Designing a nanobody against endoribonuclease YbeY

The target is endoribonuclease YbeY from Chloroflexota: MSTDYDLNVQVLIDTDGPLPVDRLEQAVAWVLRAHDVMQGTGVSVVITDDDEIQQMNRQYRGVDAPTDVLSFPDEPLPGEAEPYLGDLILSLPYIRRQAEAEDHTLSDELALAVIHGTLHLLGYDHDTPAHQDLMWARQEEALRALDIQIVVPRFEFSDSDEEE

The starting nanobody, numbered sequentially along its chain, is: DVQLQESGGGSVQAGGSLTLSCTASGLTSPPFIMGWYRQAPGKERELIATIIGEASTYYKDSVQGRFIITRDNTGDNTKSTVTLQMNRLKPEDTAVYYCNTYEFRGRRDTWGQGTRVTVSS

Predicted complex (target, then binder):
Amino acid sequence: MSTDYDLNVQVLIDTDGPLPVDRLEQAVAWVLRAHDVMQGTGVSVVITDDDEIQQMNRQYRGVDAPTDVLSFPDEPLPGEAEPYLGDLILSLPYIRRQAEAEDHTLSDELALAVIHGTLHLLGYDHDTPAHQDLMWARQEEALRALDIQIVVPRFEFSDSDEEE
Amino acid sequence: DVQLQESGGGSVQAGGSLTLSCTASGLTSPPFIMGWYRQAPGKERELIATIIGEASTYYKDSVQGRFIITRDNTGDNTKSTVTLQMNRLKPEDTAVYYCNTYEFRGRRDTWGQGTRVTVSS
């Protein structure tokens, strides 16, 4: 079933079989729908490797390490008929290692990565306990809606991190 | 600047009901989340309910089915009121309840001063 949104998944590396593209699109769409995002809004999901995502992480975030997902929000112009929310970049090898380490399926971990990334595109963050609470609440709902059993640990914070 | 006015706290017997209200004014950056946290004595503050728009709600498992969050915008985009209807109250619901707003643009939090709820057995 197509979604109400303009979702594009692009795979830039060789894989050892099909990826669950329809499920990833459904996961993104679920998060957007829960936030009343305008129909036709665009999101791109790019699936790549550790080297590519590490270069992006270094260039744009100052962190010289691979990661599972990066989110690049776009700022829509006022009055745009077909707004664009932004891009998600995923490292398949990184996510595969996470899935193996936690005894989760690759499909579930990929879905989690796009859920997490889409929440970041919407403006969530987990830099304080309060922000983590808001983000994790919506993340948990999305995981439940997709029948994903993963439990994501909370980050530890100092008392000073709780107040803005 | 966003400002919050909370009301509705107090004491009630177990099994009773209370309604908390929070009016946010000065909102400039839709969309935003409104919600309720609580902090029991000696415990960490916990998120118990949120609402986005008028219908997209979240509830913590411990209050699901007993608490109802609703939002009524007054037609003025700078003002929003949420209520938390708390039913079938238990002594473990005793806490200070805080209204919170989060504006996605600018990642700005605003917190209420807190409203005490005491549920006696």

All structures and binding effects here are model predictions, and experiments might show something different.

The first variant combines I52R and S56R in CDR2 with D109K in CDR3. The binder's I52 packs on target H35 and R138, S56 hydrogen-bonds to target R138 and the A34 backbone, and D109 hydrogen-bonds to target H131. Applied to the starting design, the mutations are predicted to strongly disfavor binding. No reliable pose emerges. Placing arginines beside target R138 may cause repulsion, but no single mutation can be blamed.

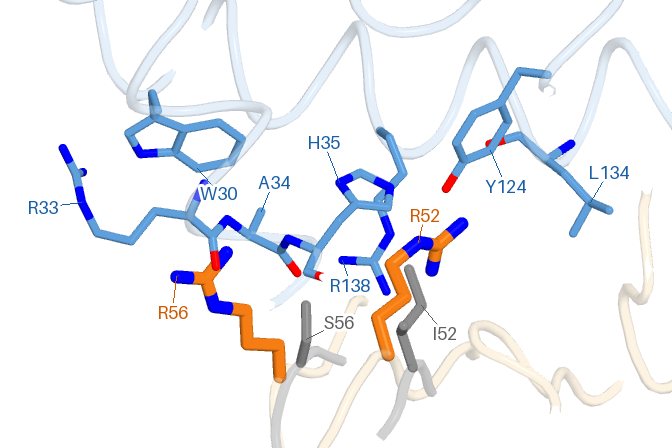
S56R and I52R are laid onto the earlier pose near target A34, H35 and R138, with old side chains gray, new ones orange and target residues blue. Each close-up shows one of several predicted models, with close polar atoms joined by dashes; the text goes by what most predictions agree on, which may be fewer bonds.

Y58W changes a CDR2 tyrosine that rests on A137 and E141 of a target helix. After Y58W, the binder is predicted to bind tighter, and this becomes the best design so far. The tryptophan still packs on A137 and adds a hydrogen bond to its backbone. The indole probably suits this spot by offering both a broad face and an NH donor.

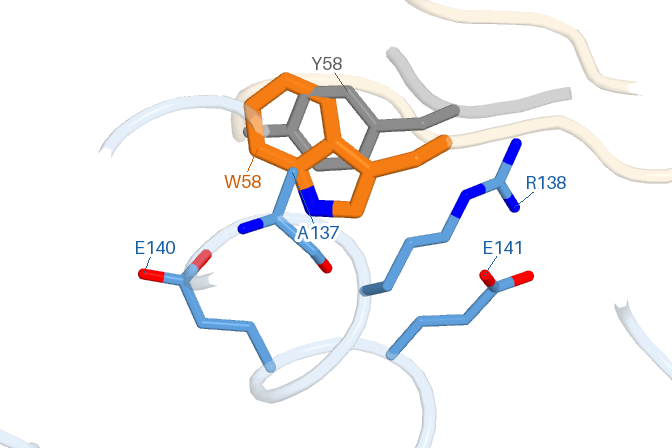
Y58W is shown with target A137, E140 and E141.

Y102R replaces a CDR3 tyrosine that packs on target H131 and L134 and hydrogen-bonds to the G123 backbone. Its predicted effect is to weaken binding, and it is dropped. The model cannot place this variant with confidence. Arginine can donate hydrogen bonds, but probably cannot match a ring lying against histidine and leucine.

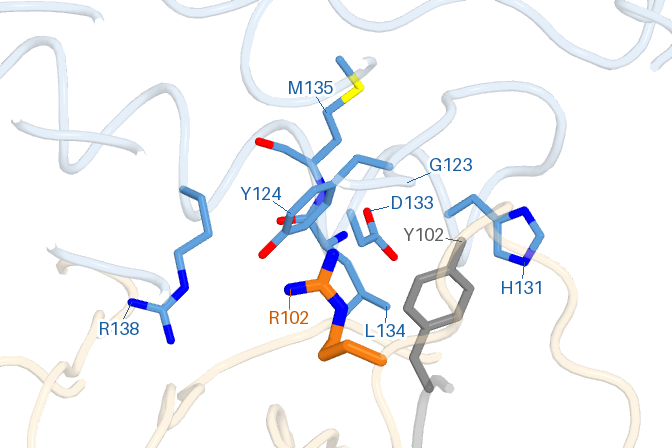
Y102R is laid onto the earlier pose beside target G123, H131 and L134.

S56W enlarges the CDR2 serine that hydrogen-bonds to target R138 and the A34 backbone. The variant is predicted to lower affinity sharply and is set aside. Its docking is uncertain. Tryptophan removes the hydroxyl and is probably too bulky for a place so close to the target's main chain.

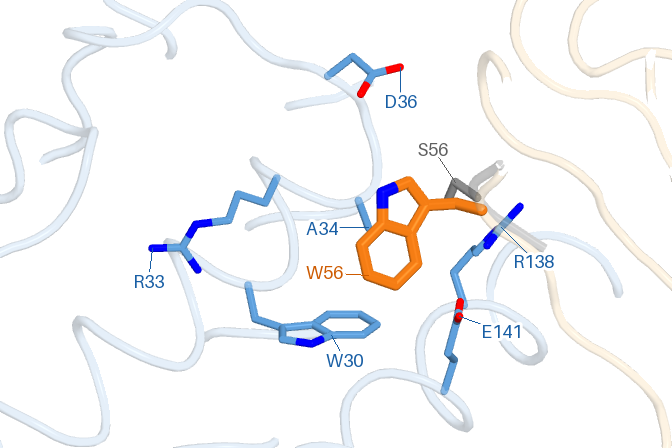
S56W is laid onto the earlier pose among target A34, R138 and E141.

Y102N returns to the binder tyrosine that touches target G123, H131 and L134. Applied to the best design so far, it strongly disfavors binding in the model, so tyrosine stays. No dependable pose is found. Asparagine is polar but short, and together with the arginine result this suggests that the site needs the ring's packing as well as a donor.

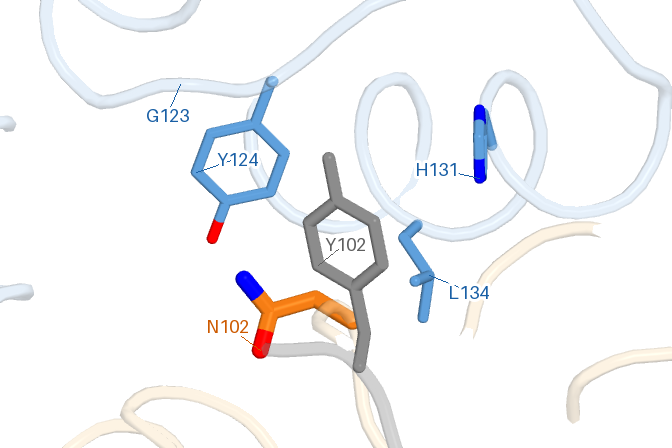
Y102N is laid onto the earlier pose with target G123, Y124, H131 and L134.

I33Y alters a CDR1 isoleucine that packs on target Y124 and L134. After I33Y, the binder is expected to bind far more loosely, and the mutation is discarded. The complex has no trustworthy arrangement. A large, rigid ring may simply not fit against these target side chains.

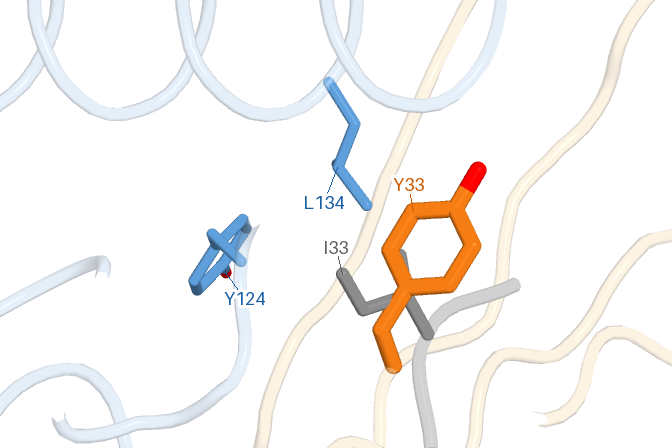
I33Y is shown beside target Y124 and L134.

The next variant joins S56T, W58Y and Y102R. In the binder, S56 bonds to target A34 and R138, W58 to A137, and Y102 to G123. The predicted effect of the mutations is to weaken binding greatly, and none is kept. The pose is again unresolved. W58Y undoes an earlier gain and Y102R is unfavorable alone, so we learn little about threonine at 56.

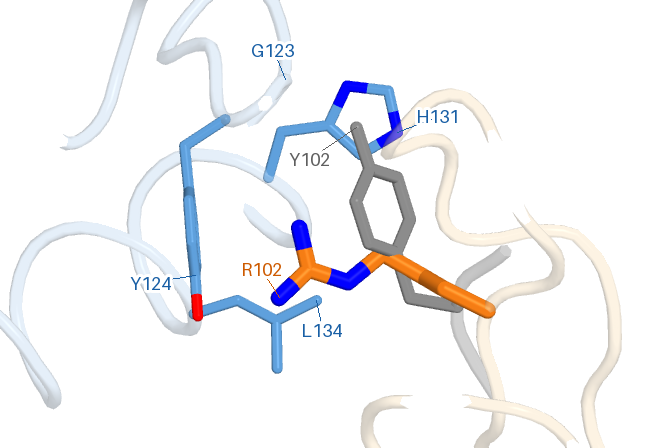
Y102R is laid onto the earlier pose near target G123, H131 and L134.

I52L and S56P both change CDR2, where I52 lies against target H35 and R138, and S56 bonds to A34 and R138. The pair is predicted to lower affinity sharply and is rejected. No convincing complex forms in the model. Proline lacks a hydroxyl and a backbone NH, and it constrains the loop, though the differently branched leucine may also contribute.

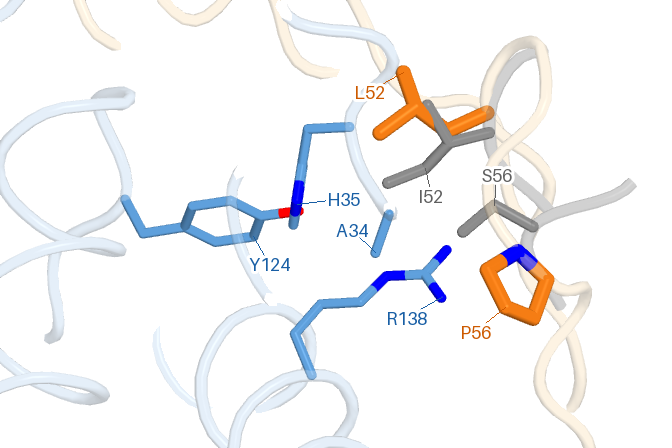
I52L and S56P are shown with target A34, H35 and R138.

P31R in CDR1 comes with F104L in CDR3. The proline has no steady contact, while the phenylalanine packs on target H35, G123 and Y124. Applied together, the mutations are predicted to favor binding, and both are carried forward. The binder's R31 brushes target H35, V37 and L122, L104 keeps the packing on G123 and Y124, and S56 regains packing on A34. The smaller leucine may leave room for arginine near H35, but their contributions cannot be separated.

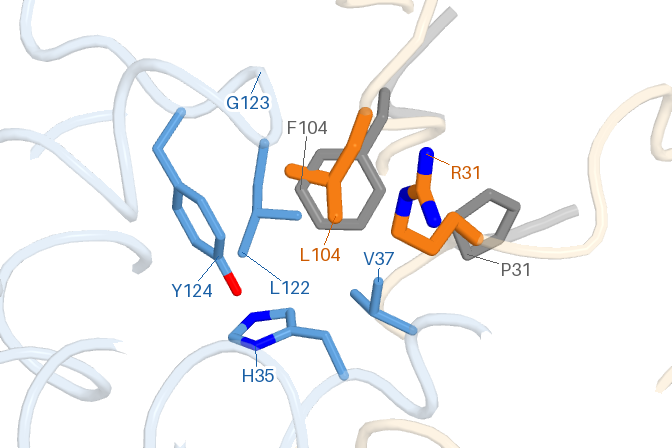
F104L and P31R are shown with target H35, V37, L122, G123 and Y124.

T50I changes a CDR2 threonine that hydrogen-bonds to target R138. After T50I, the binder is predicted to bind much more loosely, so threonine remains. The variant cannot be docked reliably. Isoleucine has an ethyl group in place of the hydroxyl, which probably both crowds the arginine and deprives it of a partner.

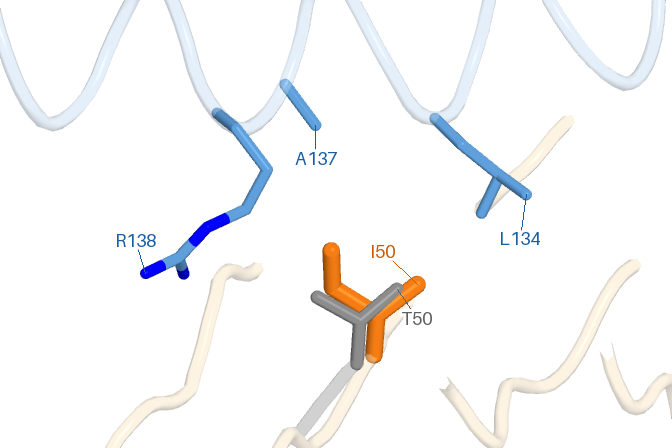
T50I is shown beside target L134, A137 and R138.

I33D puts an acid where the binder's isoleucine packs on target Y124 and L134. Its predicted effect is to strengthen binding, and it joins the best design so far. The aspartate hydrogen-bonds to Y124 and forms a salt bridge with target R138. Elsewhere, binder R31 packs on target H35, Y102 packs on Y124 and the T57 backbone bonds to E141, while L104 loses its packing on G123. A site that looked hydrophobic seems to prefer a compact acid, which can satisfy polar neighbors without the bulk of tyrosine.

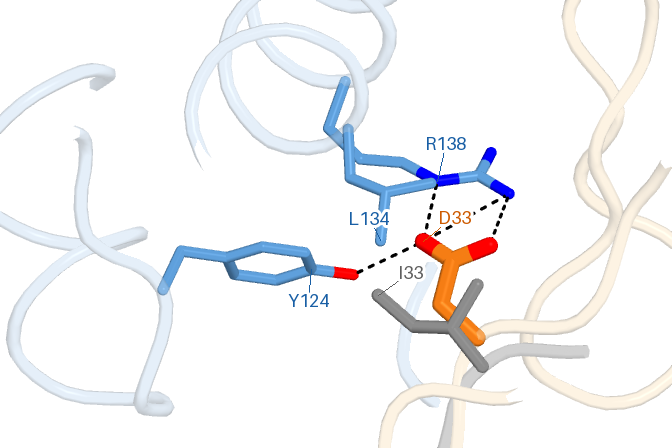
I33D is shown with target Y124, L134 and R138.

S29G and P30S in CDR1 accompany R107G in CDR3. Of the old residues, only R107 steadily touches the target, packing on D125 and forming a salt bridge with it. The variant is predicted to enhance affinity, and all three mutations are kept. The binder's G29 and S30 make no lasting contact, and G107 only grazes target H131. Binder D33 and T50 now pack on target L134, and framework Y37 shifts from target D133 to A130. More flexible loops may let the binder settle better, though no mutation can be credited alone. The D125 salt bridge appears dispensable.

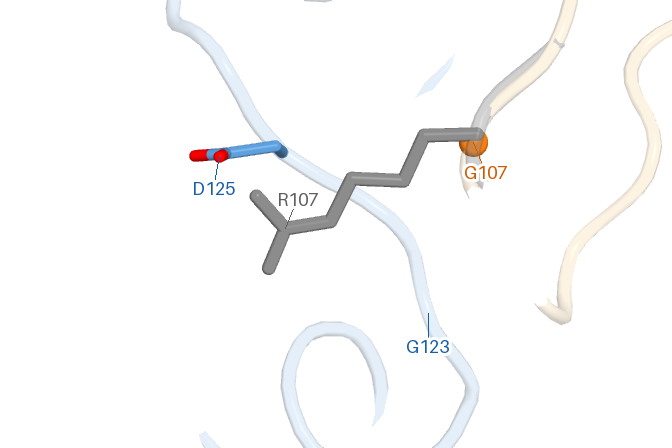
R107G is shown near target G123 and D125.

T50S, I52L and D109T come next. The binder's T50 packs on target L134 and bonds to R138, I52 packs on H35 and R138, and D109 bonds to H131. Applied to the best design so far, the mutations are predicted to strongly disfavor binding and are dropped. The new residues keep these contacts, except that serine no longer packs on L134. Binder Y37 moves from target A130 back to D133, D33 gains packing on R138, and the E54 backbone loses its bond to target D36. Even conservative changes may shift the fit, but the contacts do not fully explain so large a loss.

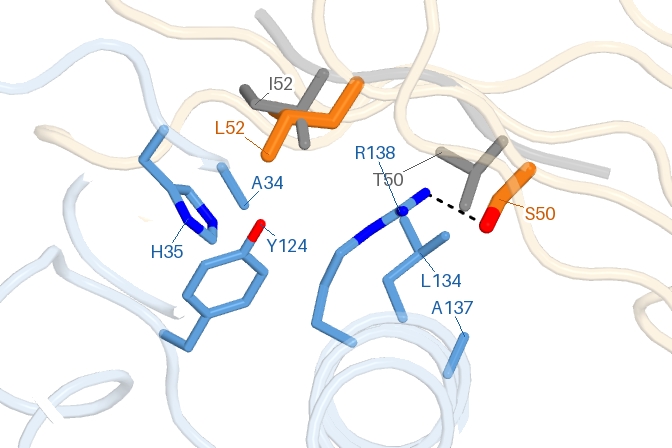
I52L and T50S are shown with target H35, L134 and R138.

A55R lengthens a CDR2 alanine that has no steady contact with the target. After A55R, the binder is expected to bind about as before, and alanine is retained. The arginine finds no partner either, presumably because it faces solvent.

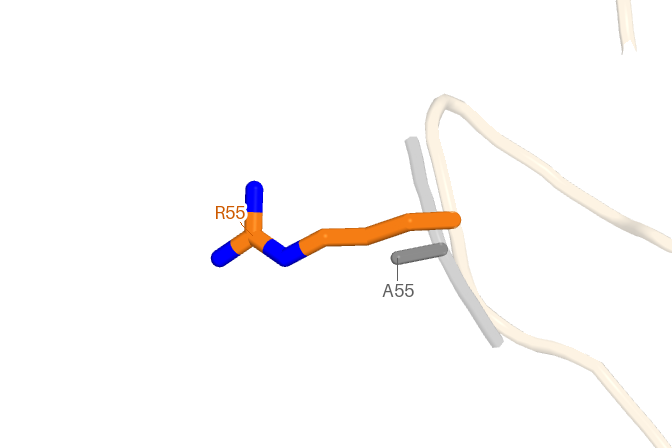
A55R is shown with no target residue close enough to draw.

I51G in CDR2 is combined with R105N and G107M in CDR3. The binder's I51 lightly touches target R138, R105 forms a salt bridge with E82, and G107 grazes H131. The predicted effect is to weaken binding greatly, so none is adopted. Asparagine loses the salt bridge, methionine only skims target G123, D125 and H131, and G51 stays marginally near R138. Binder Y37 also stops packing on target A130. The lost charge pair may matter, as may weaker support for CDR2 from glycine.

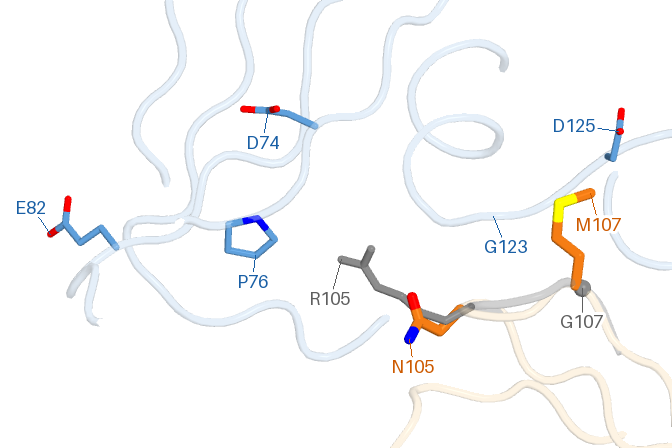
G107M and R105N are shown with target E82, G123 and D125.

L104S shrinks the CDR3 leucine that packs on target Y124. The variant is predicted to lower affinity sharply, and leucine stays. Serine hydrogen-bonds to the target's L122 backbone and packs on G123, but gives up Y124. The new bond probably cannot repay the lost hydrophobic contact, which both phenylalanine and leucine supply.

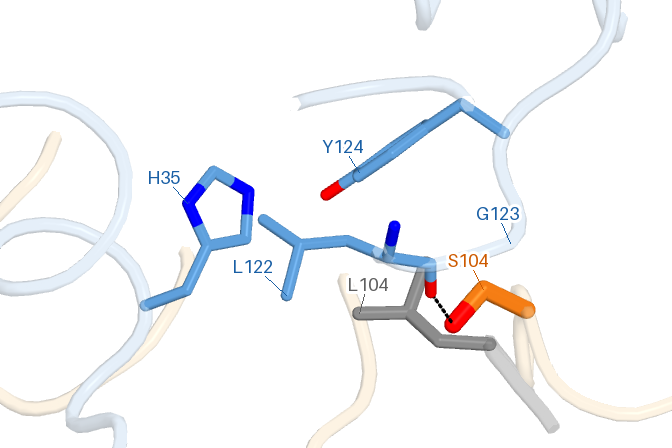
L104S is shown with target L122, G123 and Y124.

F32Y adds a hydroxyl to a CDR1 ring that makes no steady target contact. Applied to the best design so far, it is roughly binding-neutral in the model and is not kept. Tyrosine does not engage the target either, so its hydroxyl presumably has nothing to add.

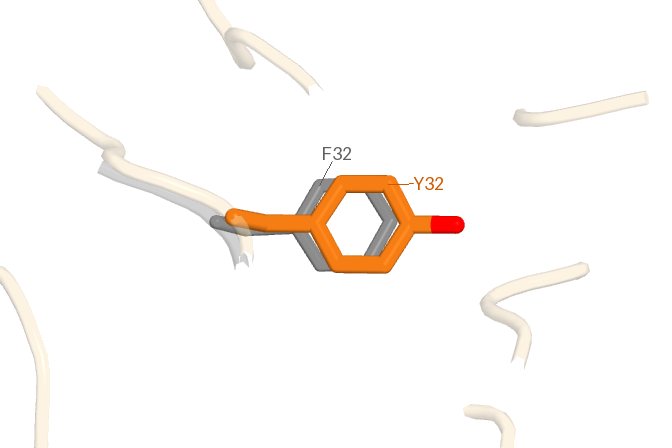
F32Y is shown without any target residue in drawing range.

D109E extends the CDR3 aspartate that hydrogen-bonds to target H131. After D109E, the binder is predicted to bind more loosely, so aspartate remains. Glutamate packs on H131 but loses the hydrogen bond. With the charge unchanged, the extra methylene probably carries the carboxylate out of position.

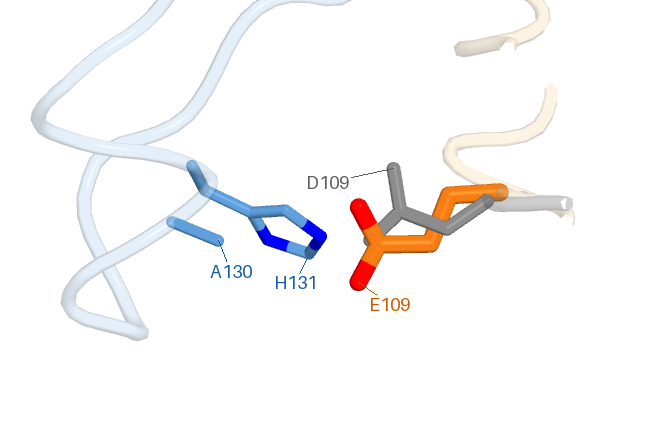
D109E is shown beside target A130 and H131.

The best design overall carries S29G, P30S, P31R, I33D, Y58W, F104L and R107G. It is predicted to bind far better than the start, and its interface is modelled with confidence.

Its sequence is: DVQLQESGGGSVQAGGSLTLSCTASGLTGSRFDMGWYRQAPGKERELIATIIGEASTWYKDSVQGRFIITRDNTGDNTKSTVTLQMNRLKPEDTAVYYCNTYELRGGRDTWGQGTRVTVSS

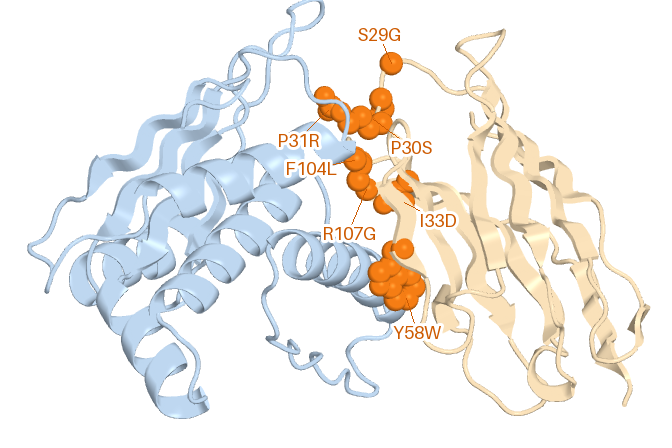
The whole final complex has the target in pale blue, the binder in pale orange and the side chains that differ from the start as orange spheres.

The predictions favor a binder that surrounds target R138 with compact partners: aspartate at 33 for a salt bridge, threonine at 50 for a hydrogen bond and packing on nearby L134, isoleucine at 52 for packing, and serine at 56, which also bonds to the A34 backbone.

Around this center, they favor aromatic and hydrophobic side chains. Binder W58 covers target A137 and, in the final model, hydrogen-bonds to E140. Y102 lies on target Y124, H131 and L134 while bonding to the G123 backbone, and L104 covers Y124. Framework Y37, L47 and W111 rest on the target helix bearing A130, D133 and L134. Among the other charged residues, binder R31 and R105 pair with target E82, R31 also holds H35 and V37, and the short D109 bonds to target H131.

The predictions argue against large rings at binder positions 33 and 56, replacing the hydroxyl at 50 with hydrocarbon, removing the ring at 102, a small polar residue at 104 and a longer acid at 109. The mutations tried at 32 and 55, which do not engage the target, make little predicted difference.